The target is a sporulation protein of the YlmC/YmxH family from Caldibacillus debilis.

Target sequence, possibly a single domain: MYFFQLQAKEIINMTDGRRLGVVVDLDIEPESGKIKSLIVRKRFSLRNRKDGKEEYVIPWSGILKIGEDVLFVRLNDGGKRKI

Starting nanobody, numbered sequentially along the chain: QVQLVESGGGLVQAGGSLRLSCAASGSVSSVYAFGWYRQAPGKQRDFLAVIFKSGDDLYADSVKGRFTISRDNAKNTAYLQMNSLKVEDTAVYYCAAALGMYSDYGYWGQGTQVTVSS

The two are predicted to dock like this:
């Protein structure tokens, strides 16, 4: 799977169906080349123009199902991170 | 403009089944995602299930194994088959739709009452 295909999927929290956004970046372990985490951000909208846009850091182990349109993840308490 | 029309609610005995429908009509060529939610009096609206255009789906743990979401893309219609109904399933059931991946749920039905009696 190419990275742009991963970015084309919407990230969905498995417990409540919340639409978290799309993958905007990866946290890669440089020694192994393994993906540690997905960096997920809500898509741009006028309502989100303020500073403090929400990002989610989702460990690769938190991916529960890979669908055609979506990626289902388990979001732990306090998974939200502001940049 | 898009309208969602829910149907299939009503009164049913515990252990029974109901099938809800949600038809999207108006200026709509396709629906990206359909979601089902419910709200009992005095409670927050709860997520139940979502189905995406490809057929990818997700269920809340409270209904997994009892409820089945499906969709007919040609009719722009979603369904919720509810089996083994319990008194705690009593609520107003809402359908929601998003027309695209970058759109919020912008369309909601008026809700249909489901009442489960013992």
């Amino acid at each position: 799977m190419y990275f742009f295909q991963l970015q084309a999927k919407e990230i969905i929290n498995m417990t409540d169906g919340r639409r978290l956004g799309v993958v905007v970046d990866l946290d890669i372990e440089p020694e192994s080349g393994k993906i540690k985490s997905l960096i997920v951000r809500k898509r741009f909208s006028l309502r989100n123009r303020k500073d403090g846009k929400e990002e989610y850091v989702i460990p690769w182990s938190g991916i529960l199902k890979i669908g055609e349109d979506v990626l289902f993840v388990r979001l732990n308490d306090g998974g939200k991170r502001k940049i | 403009q898009v309208q969602l029309v829910e149907s299939g609610g009503g009164l049913v005995q515990a252990g029974g089944s109901l099938r809800l429908s949600c038809a999207a009509s108006g200026s709509v060529s396709s629906v990206y995602a359909f979601g089902w939610y419910r709200q009992a009096p005095g409670k927050q609206r709860d997520f139940l299930a979502v189905i995406f255009k490809s057929g990818d789906d997700l269920y809340a743990d409270s209904v997994k194994g009892r409820f089945t979401i499906s969709r007919d893309n040609a009719k722009n219609t979603a369904y919720l088959q509810m089996n083994s109904l319990k008194v705690e399933d009593t609520a107003v059931y809402y359908c929601a739709a998003a027309l695209g991946m970058y759109s919020d749920y912008g369309y909601w039905g008026q809700g249909t009452q489901v009442t489960v009696s013992s």

All structures and binding effects described here are predicted by computation rather than measured.

The first variant carries Asp56Thr in the nanobody's CDR2. Asp56 lies against the target's Gly67, Val70 and Phe72 and hydrogen-bonds to the backbone of Glu68 and Asp69, despite sharing the latter's charge. Predicted affinity is lower. The variant cannot be placed reliably on the target, so its contacts are unknown, but the aspartate's backbone bonds may matter in this starting design.

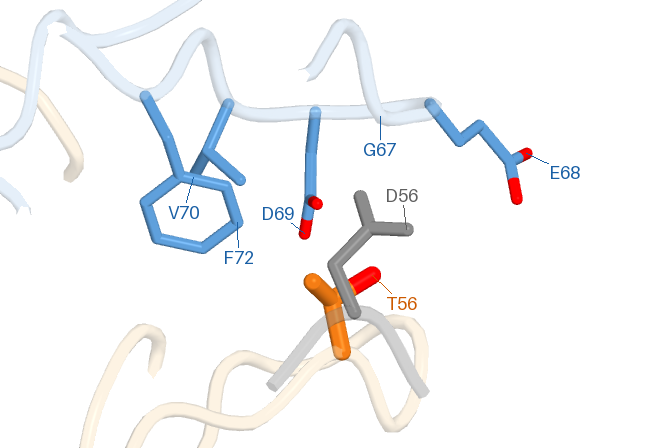
Asp56Thr beside target residues Gly67 to Val70 and Phe72, with the old side chain gray, the new one orange and the target's residues blue. Each close-up shows one of several predicted models, with close polar atoms joined by dashes; the description keeps to bonds found in a majority of the models.

Asp104Gln removes a negative charge from CDR3, where the aspartate only grazes the target's Arg19 and Lys42. The result is lower predicted affinity. Again no dependable binding geometry emerges, though an acid could plausibly help near these basic residues even without close contact.

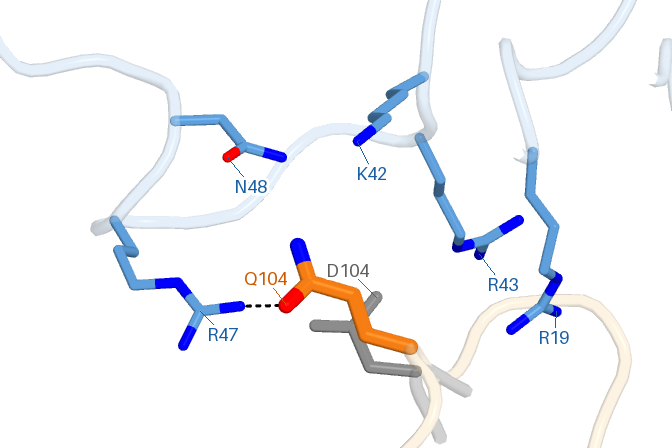
Asp104Gln with the target's Arg19, Lys42 and Arg43.

Met101 of CDR3 rests on the target's Lys9 and Glu10, and its backbone hydrogen-bonds to Arg19. With Met101Gly, predicted affinity is lower. The placement is too uncertain to interpret, but glycine offers no side chain for packing and may loosen the loop.

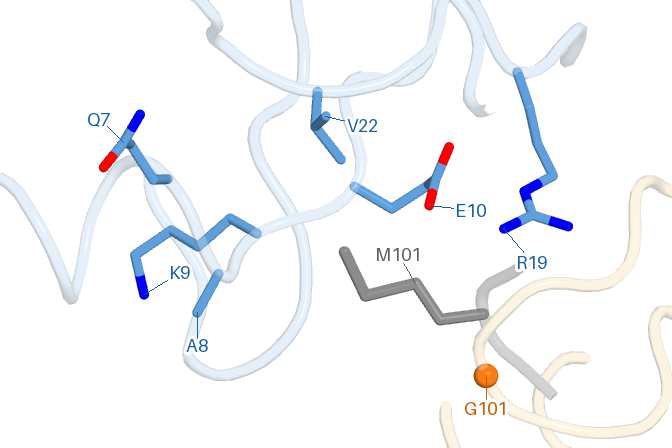
Met101Gly with the target's Lys9, Glu10 and Arg19.

Leu58Asn puts a polar group in CDR2 where leucine packs against the target's Met14 and Phe72. This variant has higher predicted affinity and becomes the incumbent, the design to beat. Asn58 keeps both partners. Elsewhere, binder Tyr32 gains packing with target Arg19, binder Phe47 with Met14, and binder Asp56 with Glu68, while binder Ser54 loses its hold on Glu68 and Asp69. The interface may settle differently, but the contacts do not clearly explain the gain.

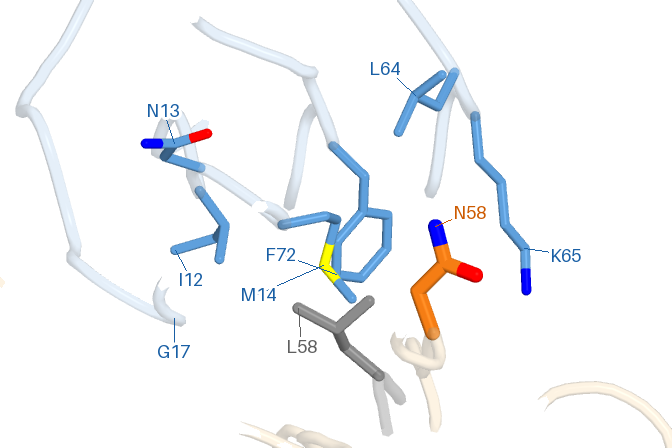
Leu58Asn with the target's Met14 and Phe72.

The next variant combines Asp57Glu in CDR2 with Gly100Asp and Ser103Arg in CDR3. Asp57 makes a salt bridge and a backbone hydrogen bond with the target's Lys65, and the other two bond through their backbones to its Arg19. Predicted affinity is about the same, and the incumbent stays. The salt bridge disappears and Arg103 approaches the target's like-charged Arg47, but the backbone bonds survive, perhaps because they depend little on the side chains.

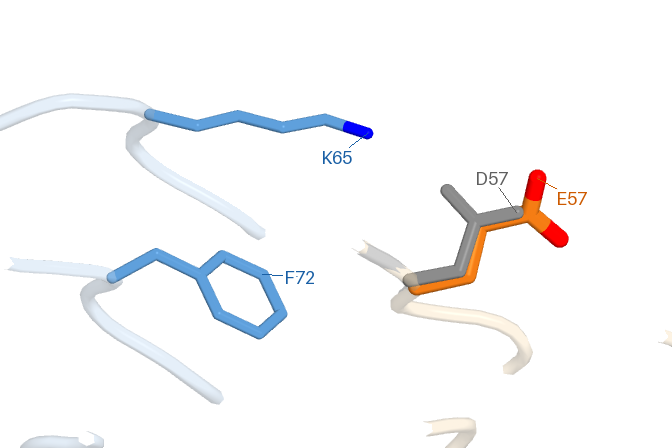
Asp57Glu with the target's Lys65 and Phe72.

Ala33Arg lengthens a CDR1 residue that has no consistent contact with the target. Predicted affinity is higher, making this the new incumbent. Arg33 forms a salt bridge with the target's Glu10 and packs on Ile12, so it probably supplies both a matching charge and the reach that alanine lacks. Binder Tyr32 gives up its contacts with Glu10 and Arg19, while binder Tyr37 and Tyr102 gain hydrogen bonds to the target backbone at Asp16 and Ala8, respectively.

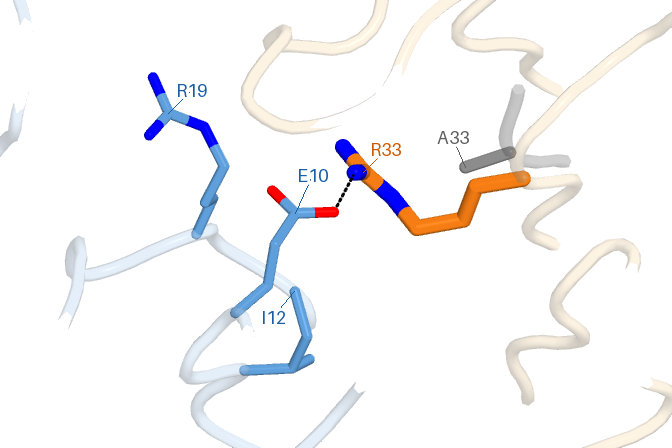
Ala33Arg with the target's Glu10, Ile12 and Arg19.

In this incumbent, Ser103 only brushes the target's Glu10 and Arg19. Ser103Asp leaves predicted affinity essentially unchanged and is not kept. The aspartate is just as peripheral, which probably explains why its charge matters little.

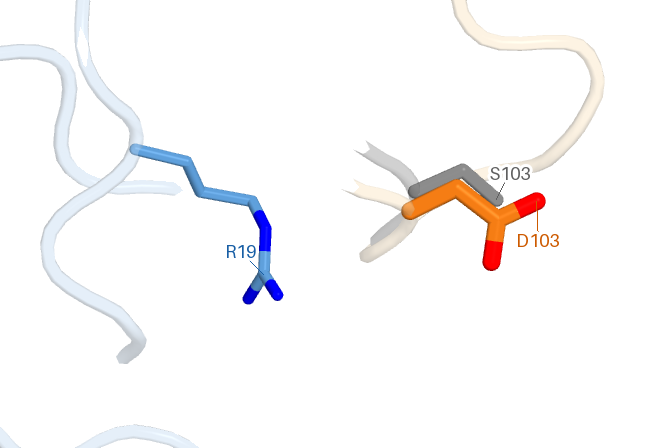
Ser103Asp with the target's Arg19.

Asp56Thr, Tyr102Glu and Ser103Asp are then tried together. Asp56 touches the target's Gly67 and Val70 and bonds to the Glu68 backbone, while Ser103 remains marginal. Tyr102, in CDR3, packs on target Glu10, Val22 and Arg43 and hydrogen-bonds with Ala8, Glu10, Arg19 and Arg43. The combination has lower predicted affinity. Glu102 forms a salt bridge with Arg43 but loses the ring's packing and the Ala8 bond, and Thr56 packs only on Phe72. These losses may outweigh the new charge pair, although no single mutation can be blamed.

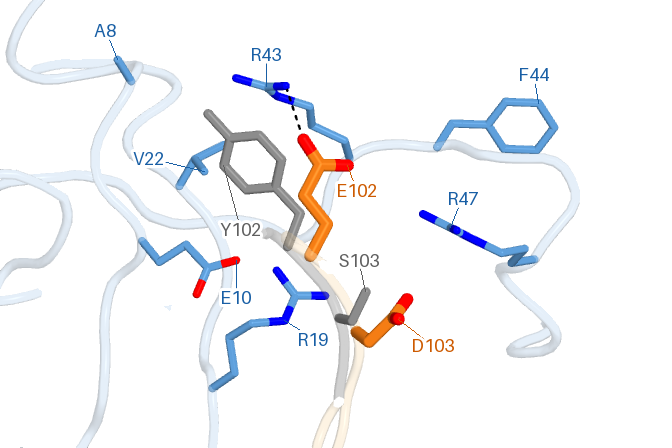
Tyr102Glu and Ser103Asp with the target's Ala8, Glu10, Arg19, Val22 and Arg43.

Phe52Thr, Ser54Lys and Asp56Thr remodel CDR2. Phe52 covers the target's Ile12, Val70 and Phe72, Ser54 touches Glu68, and Asp56 sits by Gly67, Glu68 and Val70. There is no appreciable change in predicted affinity, so the incumbent stands. Both threonines hydrogen-bond to target Asp69, and Lys54 forms a salt bridge with Glu68. These gains may offset the loss of the aromatic ring and of a salt bridge between binder Asp104 and target Arg19.

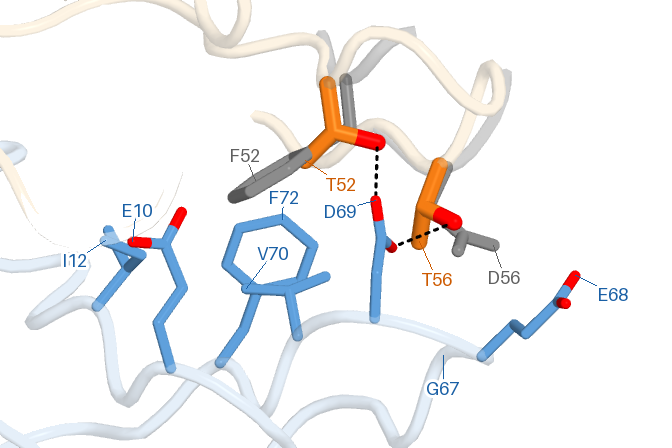
Asp56Thr and Phe52Thr with the target's Ile12, Asp69, Val70 and Phe72.

Tyr32Leu, Phe52Ser and Met101Arg alter one residue in each CDR. Tyr32 barely reaches the target's Glu10 and Asp69, Phe52 lies on Ile12, Val70 and Phe72, and Met101 packs on Glu10 and Asp69. Together they give higher predicted affinity, and all three enter the incumbent. Leu32 stays peripheral, and Arg101 bonds to the target's Ala8 backbone as binder Tyr102 lets go of it. Ser52 retains Val70 and hydrogen-bonds to Asp69, which also gains bonds from binder Lys53 and Ser54. A smaller residue at 52 may let CDR2 close around Asp69, but the credit belongs to the set.

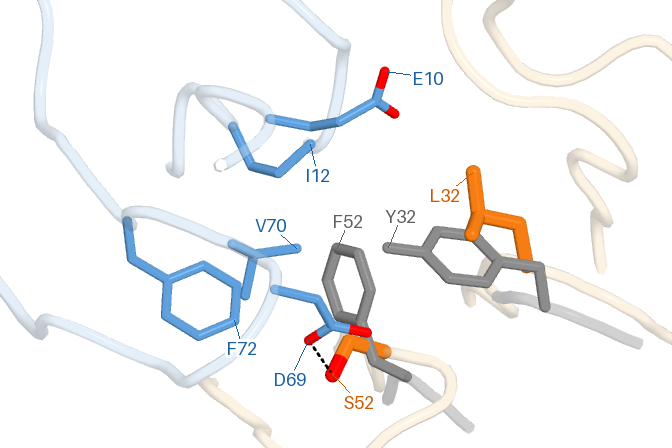
Phe52Ser and Tyr32Leu with the target's Glu10, Ile12, Asp69, Val70 and Phe72.

Tyr102Glu is now tested alone, on an incumbent whose tyrosine packs on the target's Arg43 and makes a backbone bond to Glu10. Predicted affinity hardly moves, and the mutation is set aside. Glu102 makes no lasting contact, while binder Tyr105 gains a bond to the target's Gly17 backbone. The ring, already less engaged than before, seems dispensable here.

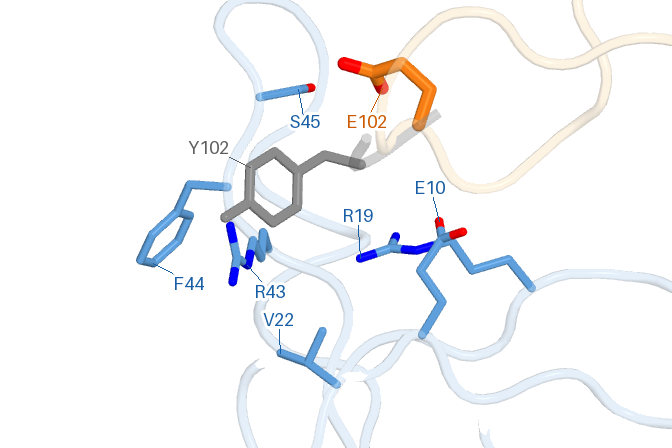
Tyr102Glu with the target's Glu10, Arg19 and Arg43.

Ser54Lys replaces a serine that touches the target's Glu68 and bonds to Asp69 through both side chain and backbone. The variant matches the incumbent in predicted affinity and is not adopted. Lys54 keeps the backbone bond and packs on both acids without forming a salt bridge, apparently an even trade for the hydroxyl's bond.

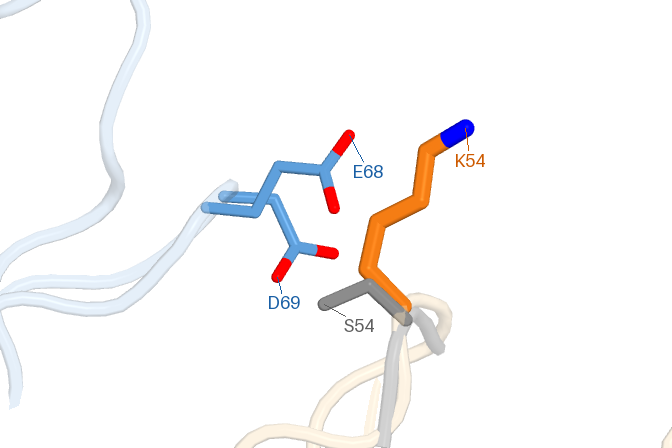
Ser54Lys with the target's Glu68 and Asp69.

Asp56Thr returns on its own. Asp56 now packs on the target's Gly67 and Phe72 and bonds to the Glu68 backbone, close to the like-charged Asp69. This time predicted affinity is about level, and the incumbent remains. Thr56 loses the bond but removes the repulsion and packs on target Lys65, Gly67 and Val70. A mutation that is costly in the starting design is thus tolerated here, possibly because other CDR2 bonds now secure the loop.

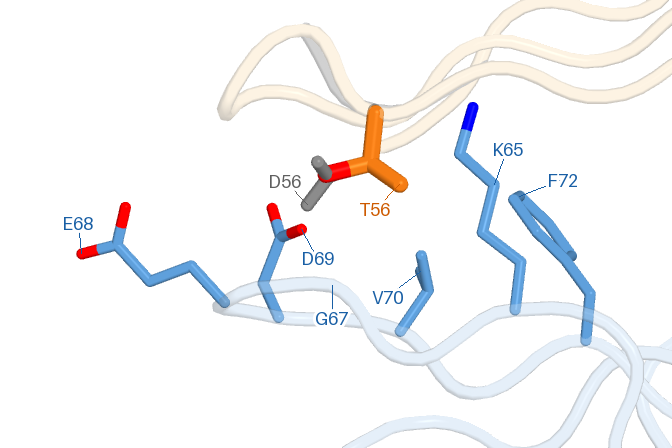
Asp56Thr with the target's Lys65, Gly67 to Val70, and Phe72.

Another variant joins Ser52Asn and Tyr59His in CDR2 with Asp104Arg. Ser52 bonds to the target's Asp69 and touches Val70, while Tyr59 skims Met14. Asp104 lies against target Arg18 and Arg19, with a salt bridge to the former and a hydrogen bond to the latter's backbone. Predicted affinity comes out lower. His59 stays marginal, Asn52 loses the Asp69 bond, and the backbone bonds from binder Lys53 and Ser54 go too. Arg104 loses steady contact, as might be expected of a positive charge facing arginines. Either site could account for the decline.

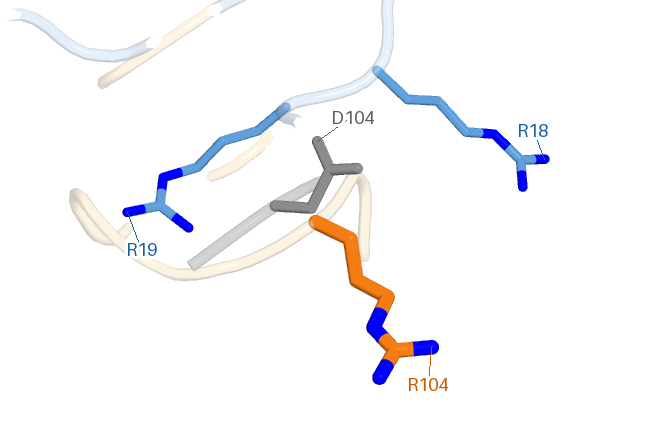
Asp104Arg with the target's Arg18 and Arg19.

Asp56Ile, Asp57Gly and Asp104Met remove three acids from the binder. Asp56 bonds to the target's Glu68 backbone, Asp57 pairs with Lys65, and Asp104 engages Arg18 and Arg19. For this variant, predicted affinity is lower. Ile56 packs on Lys65, Gly67 and Val70, Gly57 keeps only its backbone bond to Lys65, and Met104 merely rests on Arg18. Nonpolar packing probably fails to replace the lost salt bridges and hydrogen bonds, though the individual effects cannot be separated.

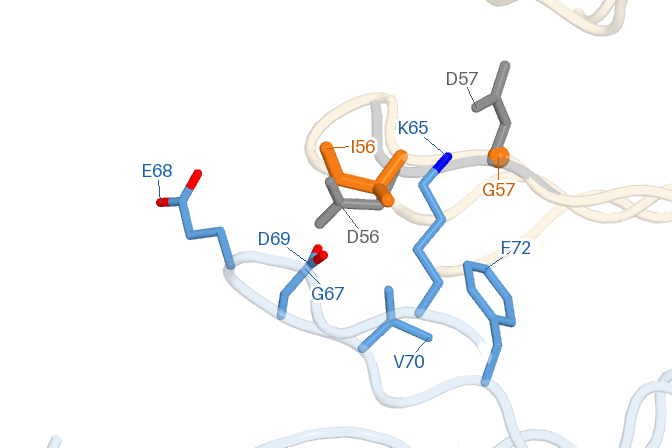
Asp56Ile and Asp57Gly with the target's Lys65, Gly67, Glu68 and Val70.

Arg101Trp exchanges the arginine that bonds to the target's Ala8 backbone for a large aromatic residue. Predicted affinity is similar, and arginine is retained. Trp101 packs on target Glu10 instead, suggesting that different large side chains can serve here.

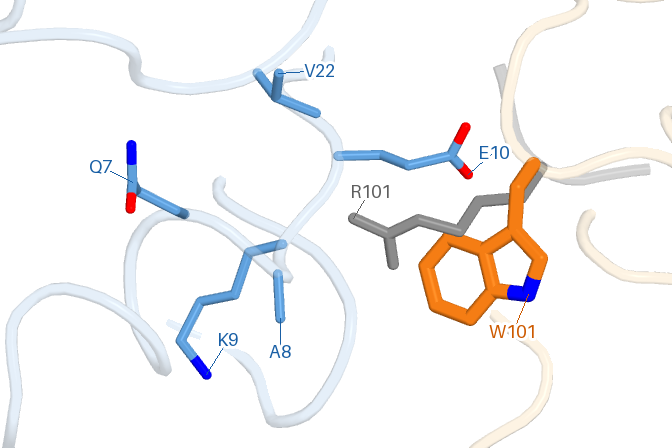
Arg101Trp with the target's Ala8 and Glu10.

Leu32Ile, Ser54Arg and Tyr102Asp are introduced together. Leu32 grazes the target's Glu10, Ser54 contacts Glu68 and Asp69, and Tyr102 engages Glu10 and Arg43. The variant shows no clear difference in predicted affinity and does not displace the incumbent. Ile32 remains peripheral, while Arg54 forms a salt bridge with target Glu68 and Asp102 with Arg19. However, Asp102 sits near the like-charged Glu10, binder Arg45 nears target Arg18, and binder Lys53 loses its bond to Asp69, so gains and losses may cancel.

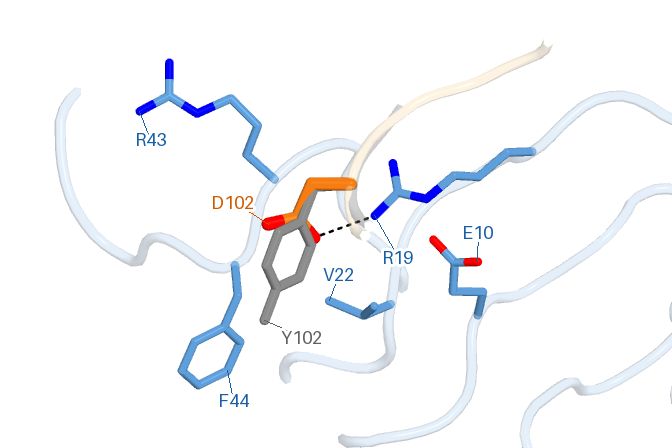
Tyr102Asp with the target's Glu10, Arg19 and Arg43.

The best design overall carries Tyr32Leu, Ala33Arg, Phe52Ser, Leu58Asn and Met101Arg. Its predicted affinity is far higher than that of the starting nanobody, and its interface is modelled with confidence.

Its sequence is: QVQLVESGGGLVQAGGSLRLSCAASGSVSSVLRFGWYRQAPGKQRDFLAVISKSGDDNYADSVKGRFTISRDNAKNTAYLQMNSLKVEDTAVYYCAAALGRYSDYGYWGQGTQVTVSS

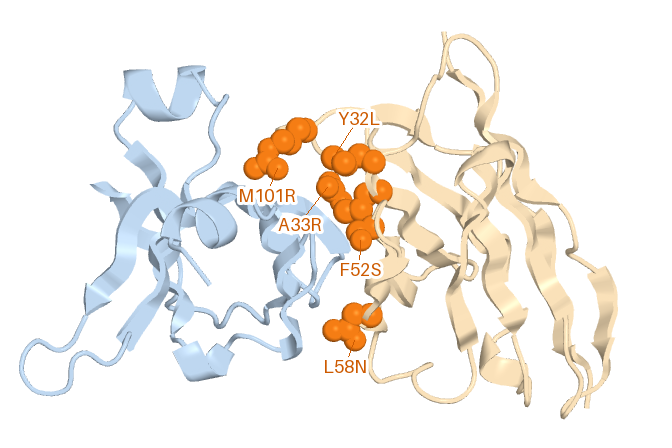
The whole final complex, with the target pale blue, the binder pale orange and the side chains that differ from the start as orange spheres.

Against this target, the predictions favor a long, positive side chain at binder position 33, reaching target Glu10 and Ile12. They also favor an acid at binder position 104, facing Arg18 and Arg19: every variant that replaces it has lower predicted affinity, although only Asp104Gln tests it alone. In CDR2, the preferred arrangement has a small hydroxyl residue at 52 that joins Lys53 and Ser54 in bonding to target Asp69. The target's hydrophobic Met14 and Phe72 are covered by binder Phe47, Val50 and Asn58, with asparagine preferred to leucine at 58. Binder Asp57 and Asp61 add salt bridges to target Lys65 and Arg74, and binder Tyr37 bonds to the Asp16 backbone, though none of these is tested in isolation.

Binder position 101 appears to want a substantial side chain, and glycine there is best avoided. Positions 54 and 103 tolerate substitution, as do 56 and 102 in the best design, where aspartate and tyrosine nonetheless remain the safer choices given the earlier losses. Extra salt bridges from 54 or 102 bring no predicted gain in the combinations tried. The predictions argue most consistently against removing the acid that faces the target's arginines, and they suggest leaving the hydrogen bonds around its Asp69 intact.